Student: The target is the ribonuclease P protein component from an unclassified gammaproteobacterium, and the binder is an antibody Fv.
Target sequence: MGKELTLSKNLRRKKLTKEMFGWSVFSVTSEVSVFFNTNNDNKNSILVSIPKKAVKEAHKRNLLRRKTKEVFRLNAKREKTIDYLVRFNKFAEGFEGSLEDFFKNV
Starting design, heavy and light chains: VH: QVQLQESGPGLVAPSQSLSITCTVSGFSLTSYNVNWVRQPPGKGLEWLGMIELNGYTEYNSALKSRLSISKDNSKSQVFLKMNSLHTDDTARYYCARVEFGYLAYWGQGTTLTVSS VL: DIVLTQSPASLSASVGETVTITCRASGNVGLNVAWYQQKQGKSPQLLVYSASNLADGVPSRFSGSGSGTQYSLKINSLQPEDFGSYYCQHNYYNQTTFGGGTKLEIK

Here is the predicted structure of the unmutated complex.
Amino acid sequence: MGKELTLSKNLRRKKLTKEMFGWSVFSVTSEVSVFFNTNNDNKNSILVSIPKKAVKEAHKRNLLRRKTKEVFRLNAKREKTIDYLVRFNKFAEGFEGSLEDFFKNV
Amino acid sequence: QVQLQESGPGLVAPSQSLSITCTVSGFSLTSYNVNWVRQPPGKGLEWLGMIELNGYTEYNSALKSRLSISKDNSKSQVFLKMNSLHTDDTARYYCARVEFGYLAYWGQGTTLTVSS
Amino acid sequence: DIVLTQSPASLSASVGETVTITCRASGNVGLNVAWYQQKQGKSPQLLVYSASNLADGVPSRFSGSGSGTQYSLKINSLQPEDFGSYYCQHNYYNQTTFGGGTKLEIK
């Protein structure tokens, strides 16, 4: 069977669900939180949630998504099987180092 | 209304095993993590462990060899089992529901006394 | 493992006073600190999460602050219902510990 690419699977996870707010959470910065939960899918996944009320400009939202997914791609341990929801409550700069540390230590 | 209620044996002898049940209502165990915390008389809170909505568990490293947490989603029950009881396991035992990563809802707790 | 050290262990104060309780972590826990109030004979109740956010229904006279390794809970203008014990807590990834507690008594 073909494997889905980790990034492409993560991009296909598109819908925020109520269950995700019952997951464990870690505050990476005052602007960025990660909800996370062990899964049975033998791979990591990521959803990035950036409400329009939190960041109004589309290009800024797209920048945050790209930065976040790149940090995930480079730092999430392959042996982990975790679903991540990275949620922004406003525009953030300088969060990448703290998010890297989170992925390396979770 | 979110409610959690602990029930257990009250009094047990040393070396026996403990089983405490947390019965929940107002939410589904498939949607929220649950933690166990105890408090010896006159002392502070001690985290025991947790169970995730998919059944994954983590434990306090100092107690890990004696603890087991499980649940039955269909009965809305979470179970704490502790083996090889000592008198210093005497405490009030709580279950608590996570919301936003913190223990937002607590049961009343149930007292366990370990005494010969 | 991260150790949380609360101070003071006990504190006497009068109604109307302002008090501050501190919590020091043995390592950086960022914003991942909560505060709980426990009245005598009752279950703990969440007061503050993520270092500074008040839980629903908590009076604005409570405030949390801090980052890194140093955290504080401040109670302005103490009321009779504020007496009891206070605990800080961290959840560093999937591990949790509580501070030793601070007992706040009426003077």
Nothing here was measured in a lab: the structures are computed, and each effect is called from how a structure prediction model scores the interface. What does heavy Y32L, in CDR-H1, do to the binder's affinity for the target?

Tutor: Nothing meaningful; predicted affinity holds steady, so the starting design stays the reference. Counting straight along the heavy chain, Tyr32 packs against the target's Gly22, and Leu32 does the same. The neighbouring heavy Asn33 loses a backbone-to-backbone hydrogen bond with Gly22, yet the prediction hardly moves. Probably either side chain offers enough nonpolar surface for a residue as small as glycine.

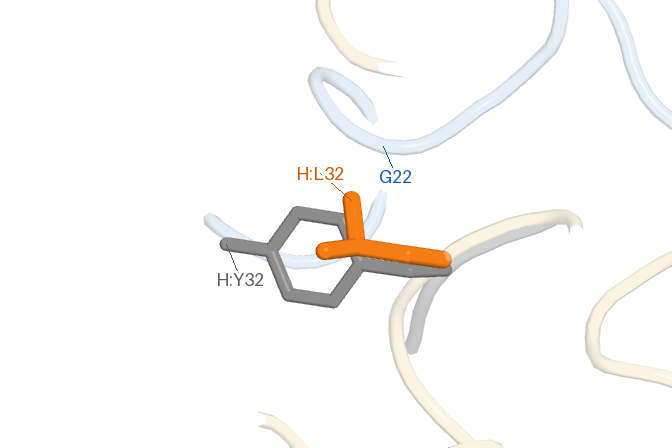
Heavy Y32L beside the target's Gly22, with the old side chain in gray, the new one in orange and the target in blue. Each close-up shows one of several predicted models, with close polar atoms joined by dashes; the discussion ignores those that don't recur across predictions.

Student: Where does the heavy F100L mutant, in CDR-H3, land relative to the reference?

Tutor: On par, by prediction, and the reference is unchanged. Phe100 packs on the target's Phe35, and Leu100 keeps that contact. The aromatic ring goes but a greasy side chain remains, which is likely enough here.

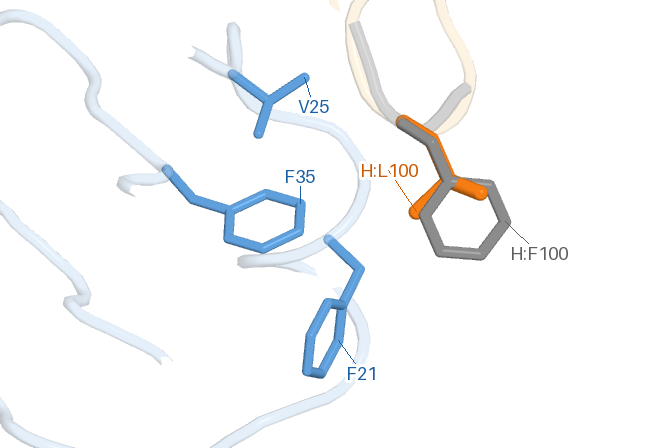
Heavy F100L, drawn with the target's Phe21, Val25 and Phe35.

Student: Explain what heavy V98L, also in CDR-H3, does to binding.

Tutor: It is predicted to enhance binding, and this mutant becomes the reference. Val98 only grazes the target's Gly22 and Trp23, while Leu98 packs properly on Gly22. Other contacts shift too. Heavy Tyr32 now packs on the target's Glu19, heavy Tyr102 packs on Val25, and heavy Gly101 forms a backbone-to-backbone hydrogen bond with Phe21. In exchange, heavy Asn33 loses its backbone bond with Gly22, heavy Leu53 its packing on Trp23, and light Tyr93 its packing on Val106. The larger nonpolar side chain probably fills space that valine leaves open.

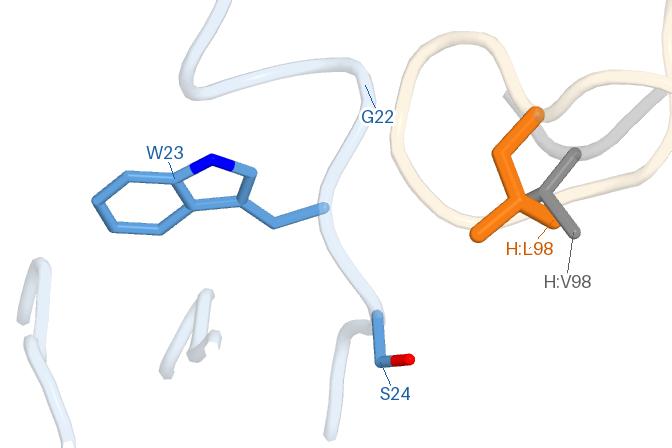
Heavy V98L, drawn with the target's Gly22, Trp23 and Ser24.

Student: Is light L31R, in CDR-L1, harmful or helpful to the complex with the target?

Tutor: Helpful, according to the prediction, so it is carried forward into a new reference. The contacts don't explain why: Leu31 packs on the target's Ser30, and so does Arg31. One tentative thought is that a polar side chain is more at home than leucine beside a polar serine.

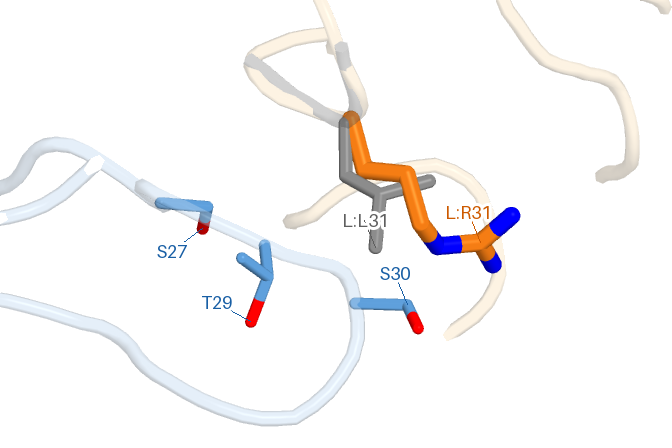
Light L31R, drawn with the target's Ser27, Thr29 and Ser30.

Student: Please excuse the basic question, but what does heavy E52Q, in CDR-H2, do to affinity for the target?

Tutor: It reduces it, the model predicts, and the reference keeps Glu52. That glutamate packs on the target's Asn37 and hydrogen-bonds to Thr38, both to its side chain and to its backbone. Gln52 holds all of those contacts and adds packing on Thr38, so the contact list gives no reason for the drop. What does change is the charge, since glutamine is neutral, and that may be the cost.

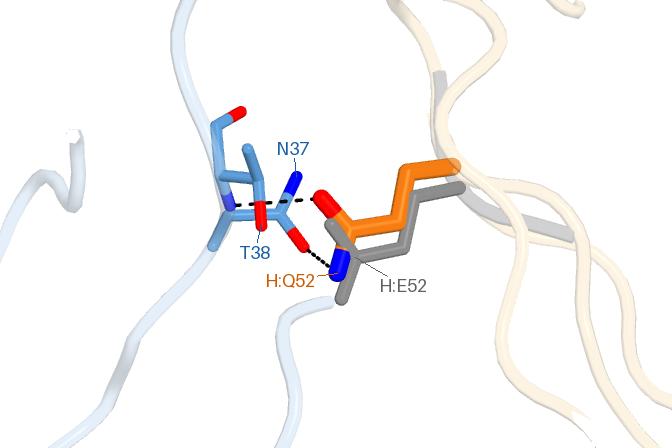
Heavy E52Q, drawn with the target's Asn37 and Thr38.

Student: What does heavy F100Y do to the binder's affinity? This is the CDR-H3 position we already tried as leucine.

Tutor: Nothing meaningful; affinity is predicted to stay level, and the reference stands. In the current reference, Phe100 packs on the target's Phe21 and shares a backbone-to-backbone hydrogen bond with it. Tyr100 does both. The ring is kept, and the added hydroxyl group appears to bring neither gain nor harm.

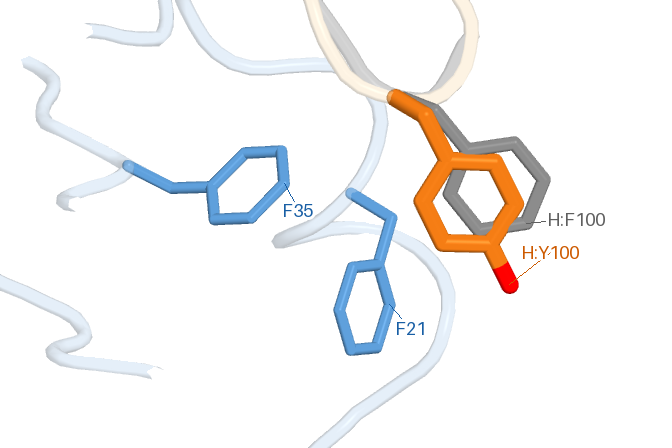
Heavy F100Y, drawn with the target's Phe21 and Phe35.

Student: Where does heavy E52K land relative to the reference?

Tutor: Far below it, in the model's estimation, so Glu52 stays. The glutamate's packing on Asn37 and its hydrogen bonds to Thr38 are the contacts at stake. With Lys52 the model can't settle on a reliable way to dock the binder, so there are no new contacts to compare. Lysine swaps a negative charge for a positive one, which is a more drastic change than the neutral glutamine, and that probably contributes.

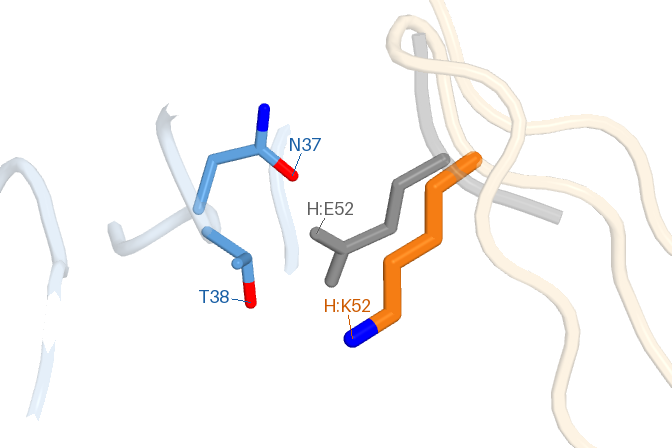
Heavy E52K, drawn with the target's Asn37 and Thr38.

Student: Explain what heavy N54K, two residues along in CDR-H2, does to binding.

Tutor: It is predicted to impair binding, and the reference keeps Asn54. The asparagine hydrogen-bonds to the backbone of the target's Thr38 and packs on Asn40. Lys54 has only loose contact with Asn37, Thr38, Asn40 and Asp41. Heavy Leu53 picks up packing on Asn37, but that doesn't make up the difference. A long, charged side chain is likely a poor replacement for a compact polar one here.

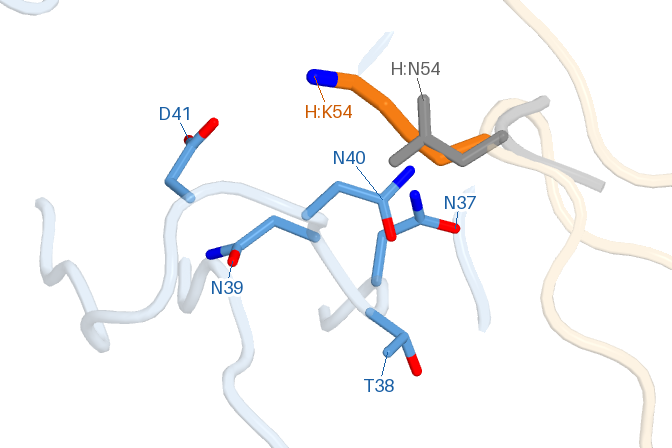
Heavy N54K, drawn with the target's Asn37, Thr38, Asn39, Asn40 and Asp41.

Student: Is heavy Y56R, still in CDR-H2, harmful or helpful to the complex?

Tutor: Harmful, by prediction, and Tyr56 remains in the reference. Tyr56 packs on the target's Thr38, and Arg56 does as well. Around it, heavy Leu53 gains packing on Asn37 while heavy Glu52 loses its own packing there. That is close to an even trade, so the contacts explain little. Losing the aromatic ring may be what hurts.

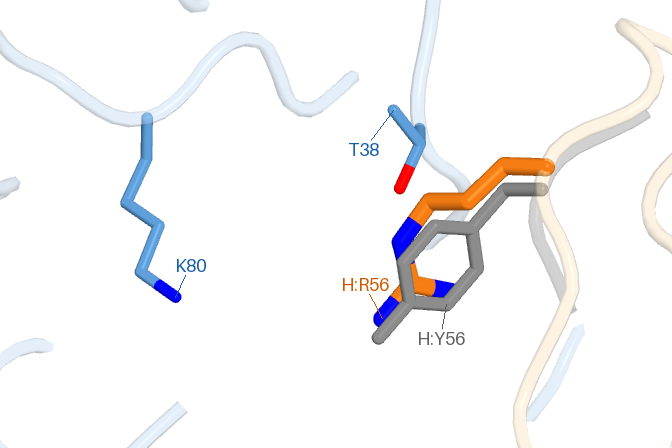
Heavy Y56R, drawn with the target's Thr38 and Lys80.

Student: Another basic one, if you'll excuse it: what does heavy L53T, in the same loop, do to affinity for the target?

Tutor: It raises it, the model predicts, and Thr53 joins the reference. Leu53 makes only slight contact with the target's Trp23 and Asn37, whereas Thr53 hydrogen-bonds to Asn37. Next door, heavy Asn54 gives up its bond to the backbone of Thr38, but packs on Thr38 and hydrogen-bonds to Asn40. A polar side chain probably suits this asparagine-rich stretch better than leucine does.

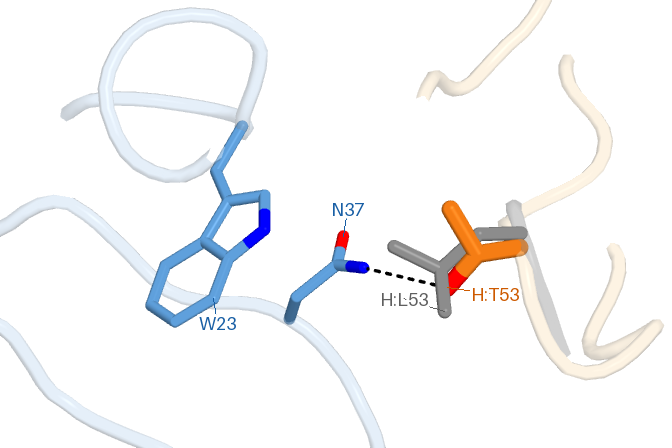
Heavy L53T, drawn with the target's Trp23 and Asn37.

Student: Now three mutations at once: heavy E52Q + heavy N54S, both in CDR-H2, and light G30I in CDR-L1. What do they do to the affinity?

Tutor: Together they raise it, by prediction, and the triple mutant is the new reference. Gln52 keeps both hydrogen bonds to the target's Thr38 and trades packing on Asn37 for packing on Thr38. Asn54 bonds to Thr38 and Asn40 and packs on Thr38. Ser54 still bonds and packs on Thr38, adds packing on Asn39, and reaches Asn40 through its own backbone. In the light chain, Gly30 has no lasting contact, but Ile30 packs on Val28 and Thr29. Light Tyr92 also packs on Phe26, and light Asn94 hydrogen-bonds to Ser24.

Student: So which one deserves the credit?

Tutor: We can't tell, because they were only scored together. E52Q on its own was predicted to hurt an earlier reference, so it is tolerated in this company rather than shown to help. The new nonpolar contact from Ile30 is a plausible contributor, no more.

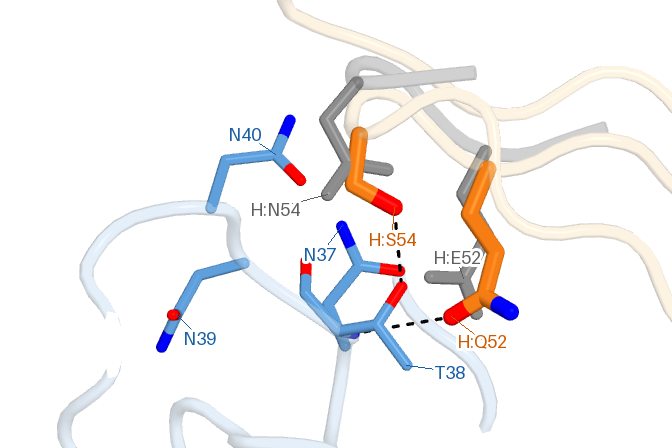
Heavy E52Q and heavy N54S, drawn with the target's Asn37, Thr38, Asn39 and Asn40.

Student: Where does heavy G101Y, in CDR-H3, land relative to that reference?

Tutor: Far below it, the prediction says, so Gly101 stays. The glycine's part is a backbone-to-backbone hydrogen bond with the target's Phe21. With Tyr101 the model finds no dependable placement for the binder, so that bond can't be counted on. Glycine has no side chain beyond a hydrogen, and there is probably no room for a bulky ring.

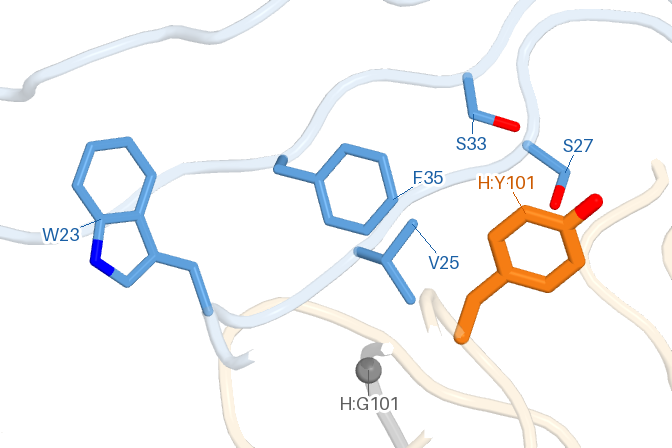
Heavy G101Y, drawn with the target's Trp23, Val25, Ser27, Ser33 and Phe35.

Student: Explain what heavy S31L, in CDR-H1, does to binding.

Tutor: It is predicted to leave binding unchanged, and the reference keeps Ser31. The serine makes only marginal contact with the target's Glu19, while Leu31 packs against it. More contact, but no predicted gain: a nonpolar side chain likely earns little beside a charged one.

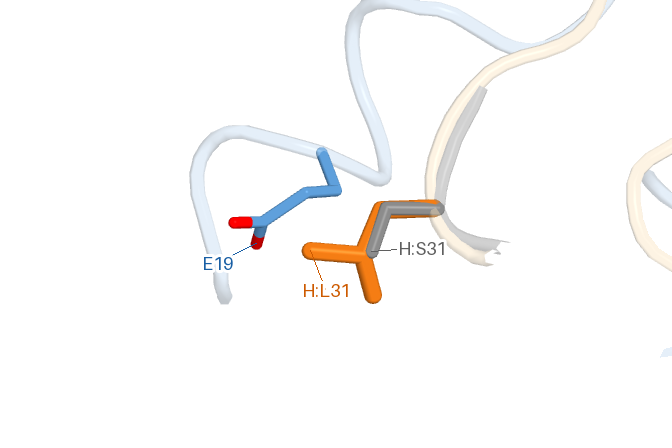
Heavy S31L, drawn with the target's Glu19.

Student: Another triple: heavy S54H in CDR-H2, light N32I in CDR-L1 and light Y93I in CDR-L3. Harmful or helpful?

Tutor: Harmful, and by a large margin in the prediction; the reference is untouched. Ser54 has the contacts with Thr38, Asn39 and Asn40 described earlier. Light Asn32 packs on the target's Phe26 and Ser27 and hydrogen-bonds to the backbone of Ser27. Light Tyr93 packs on Phe26, Phe102, Asn105 and Val106. The model no longer commits to any one arrangement for the mutant, so none of these can be assumed to survive. Isoleucine can't replace asparagine's side-chain hydrogen bond or tyrosine's ring, which may matter, but the trial doesn't separate the three mutations.

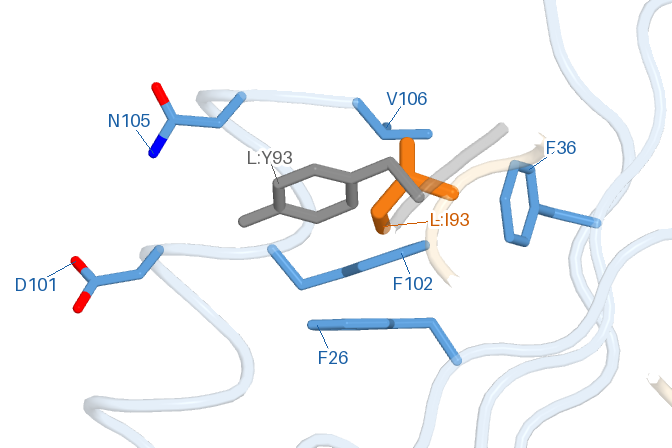
Light Y93I, with the mutant laid onto the earlier design's pose, drawn with the target's Phe26, Phe36, Asp101, Phe102, Asn105 and Val106.

Student: Back to heavy position 100, then. At the risk of another basic question, what does F100D do to affinity?

Tutor: It leaves it alone, as far as the model can tell, and Phe100 stays in the reference. Asp100 loses the packing on the target's Phe21 but keeps the backbone-to-backbone hydrogen bond. Light Tyr92 also loses its packing on Phe26. Since leucine, tyrosine and now aspartate all come out level, the side chain here seems to matter little, and the backbone may be doing most of the work.

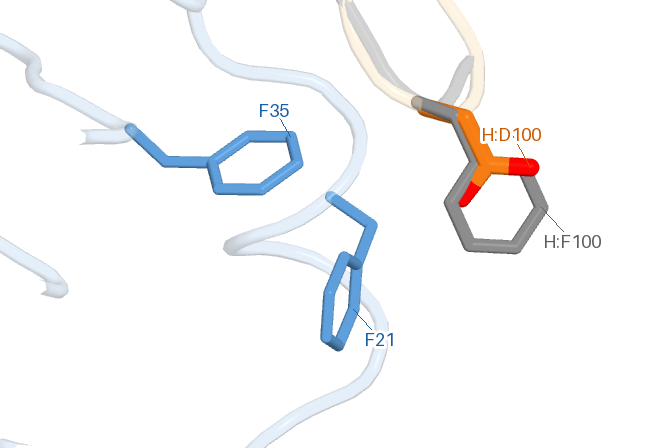
Heavy F100D, drawn with the target's Phe21 and Phe35.

Student: And heavy Q52L in CDR-H2 + light N32M in CDR-L1 + light N91Y in CDR-L3: what do they do to the affinity?

Tutor: They lower it, by a large predicted margin, so the reference holds. Gln52 has its two hydrogen bonds and its packing on Thr38, and light Asn32 has its contacts with Phe26 and Ser27. Light Asn91 merely skims Val25 and Phe26. For this mutant the model again gives no trustworthy pose. Leucine and methionine lack the amide group that glutamine and asparagine use for hydrogen bonding, a likely part of the problem, though the three mutations can't be told apart.

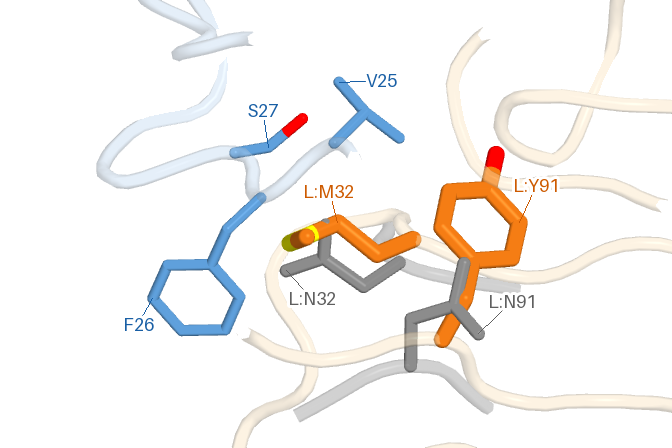
Light N32M and light N91Y, with the mutant laid onto the earlier design's pose, drawn with the target's Val25, Phe26 and Ser27.

Student: Which design is the best overall, then?

Tutor: The one carrying heavy V98L + L53T + E52Q + N54S and light L31R + G30I. It is predicted to be far better than the start.
Best design, heavy and light chains: VH: QVQLQESGPGLVAPSQSLSITCTVSGFSLTSYNVNWVRQPPGKGLEWLGMIQTSGYTEYNSALKSRLSISKDNSKSQVFLKMNSLHTDDTARYYCARLEFGYLAYWGQGTTLTVSS VL: DIVLTQSPASLSASVGETVTITCRASGNVIRNVAWYQQKQGKSPQLLVYSASNLADGVPSRFSGSGSGTQYSLKINSLQPEDFGSYYCQHNYYNQTTFGGGTKLEIK

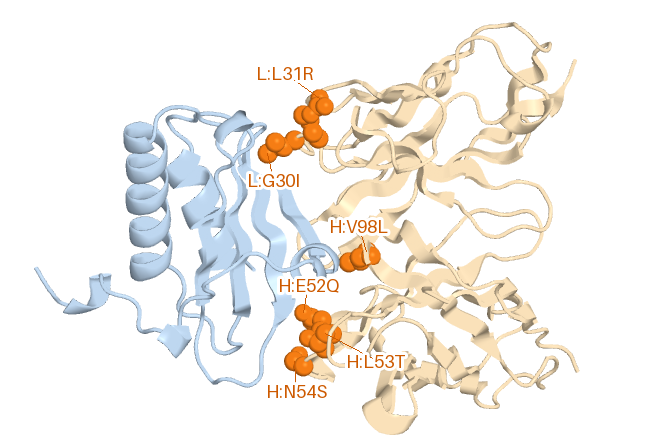
The whole final complex, with the target in pale blue, the binder in pale orange, and the side chains that differ from the start as orange spheres.

Student: What does this target want from a binder?

Tutor: The predictions favor a polar heavy CDR-H2 facing the target's Asn37 to Asn40. Position 52 needs a side chain that can hydrogen-bond to Thr38. Glutamate beat glutamine when they were compared alone, glutamine works within the best combination, and lysine is strongly disfavored. Position 53 favors threonine over leucine. Position 54 favors a small polar residue, asparagine or serine, over lysine. Position 56 favors tyrosine over arginine.

In heavy CDR-H3, leucine at 98 suits Gly22, and Gly101 should stay small. Position 100 is permissive, as are 31 and 32 in CDR-H1, at least for the leucines tried there.

On the light chain, Arg31 is favored, though its contacts don't say why. Ile30 is promising but was never tested alone. Asn32 and Tyr93 meet the target around Phe26 and look worth keeping; both mutants that changed Asn32, one of which also changed Tyr93, fell far behind, but always with other mutations present.

Heavy Glu58 forms a salt bridge with the target's Lys80 in the best design. It was never varied, so keeping it is a sensible precaution rather than a tested lesson.

What to avoid, then, is lysine at heavy 52 or 54, bulk at heavy 101, and giving up several hydrogen-bonding side chains at once.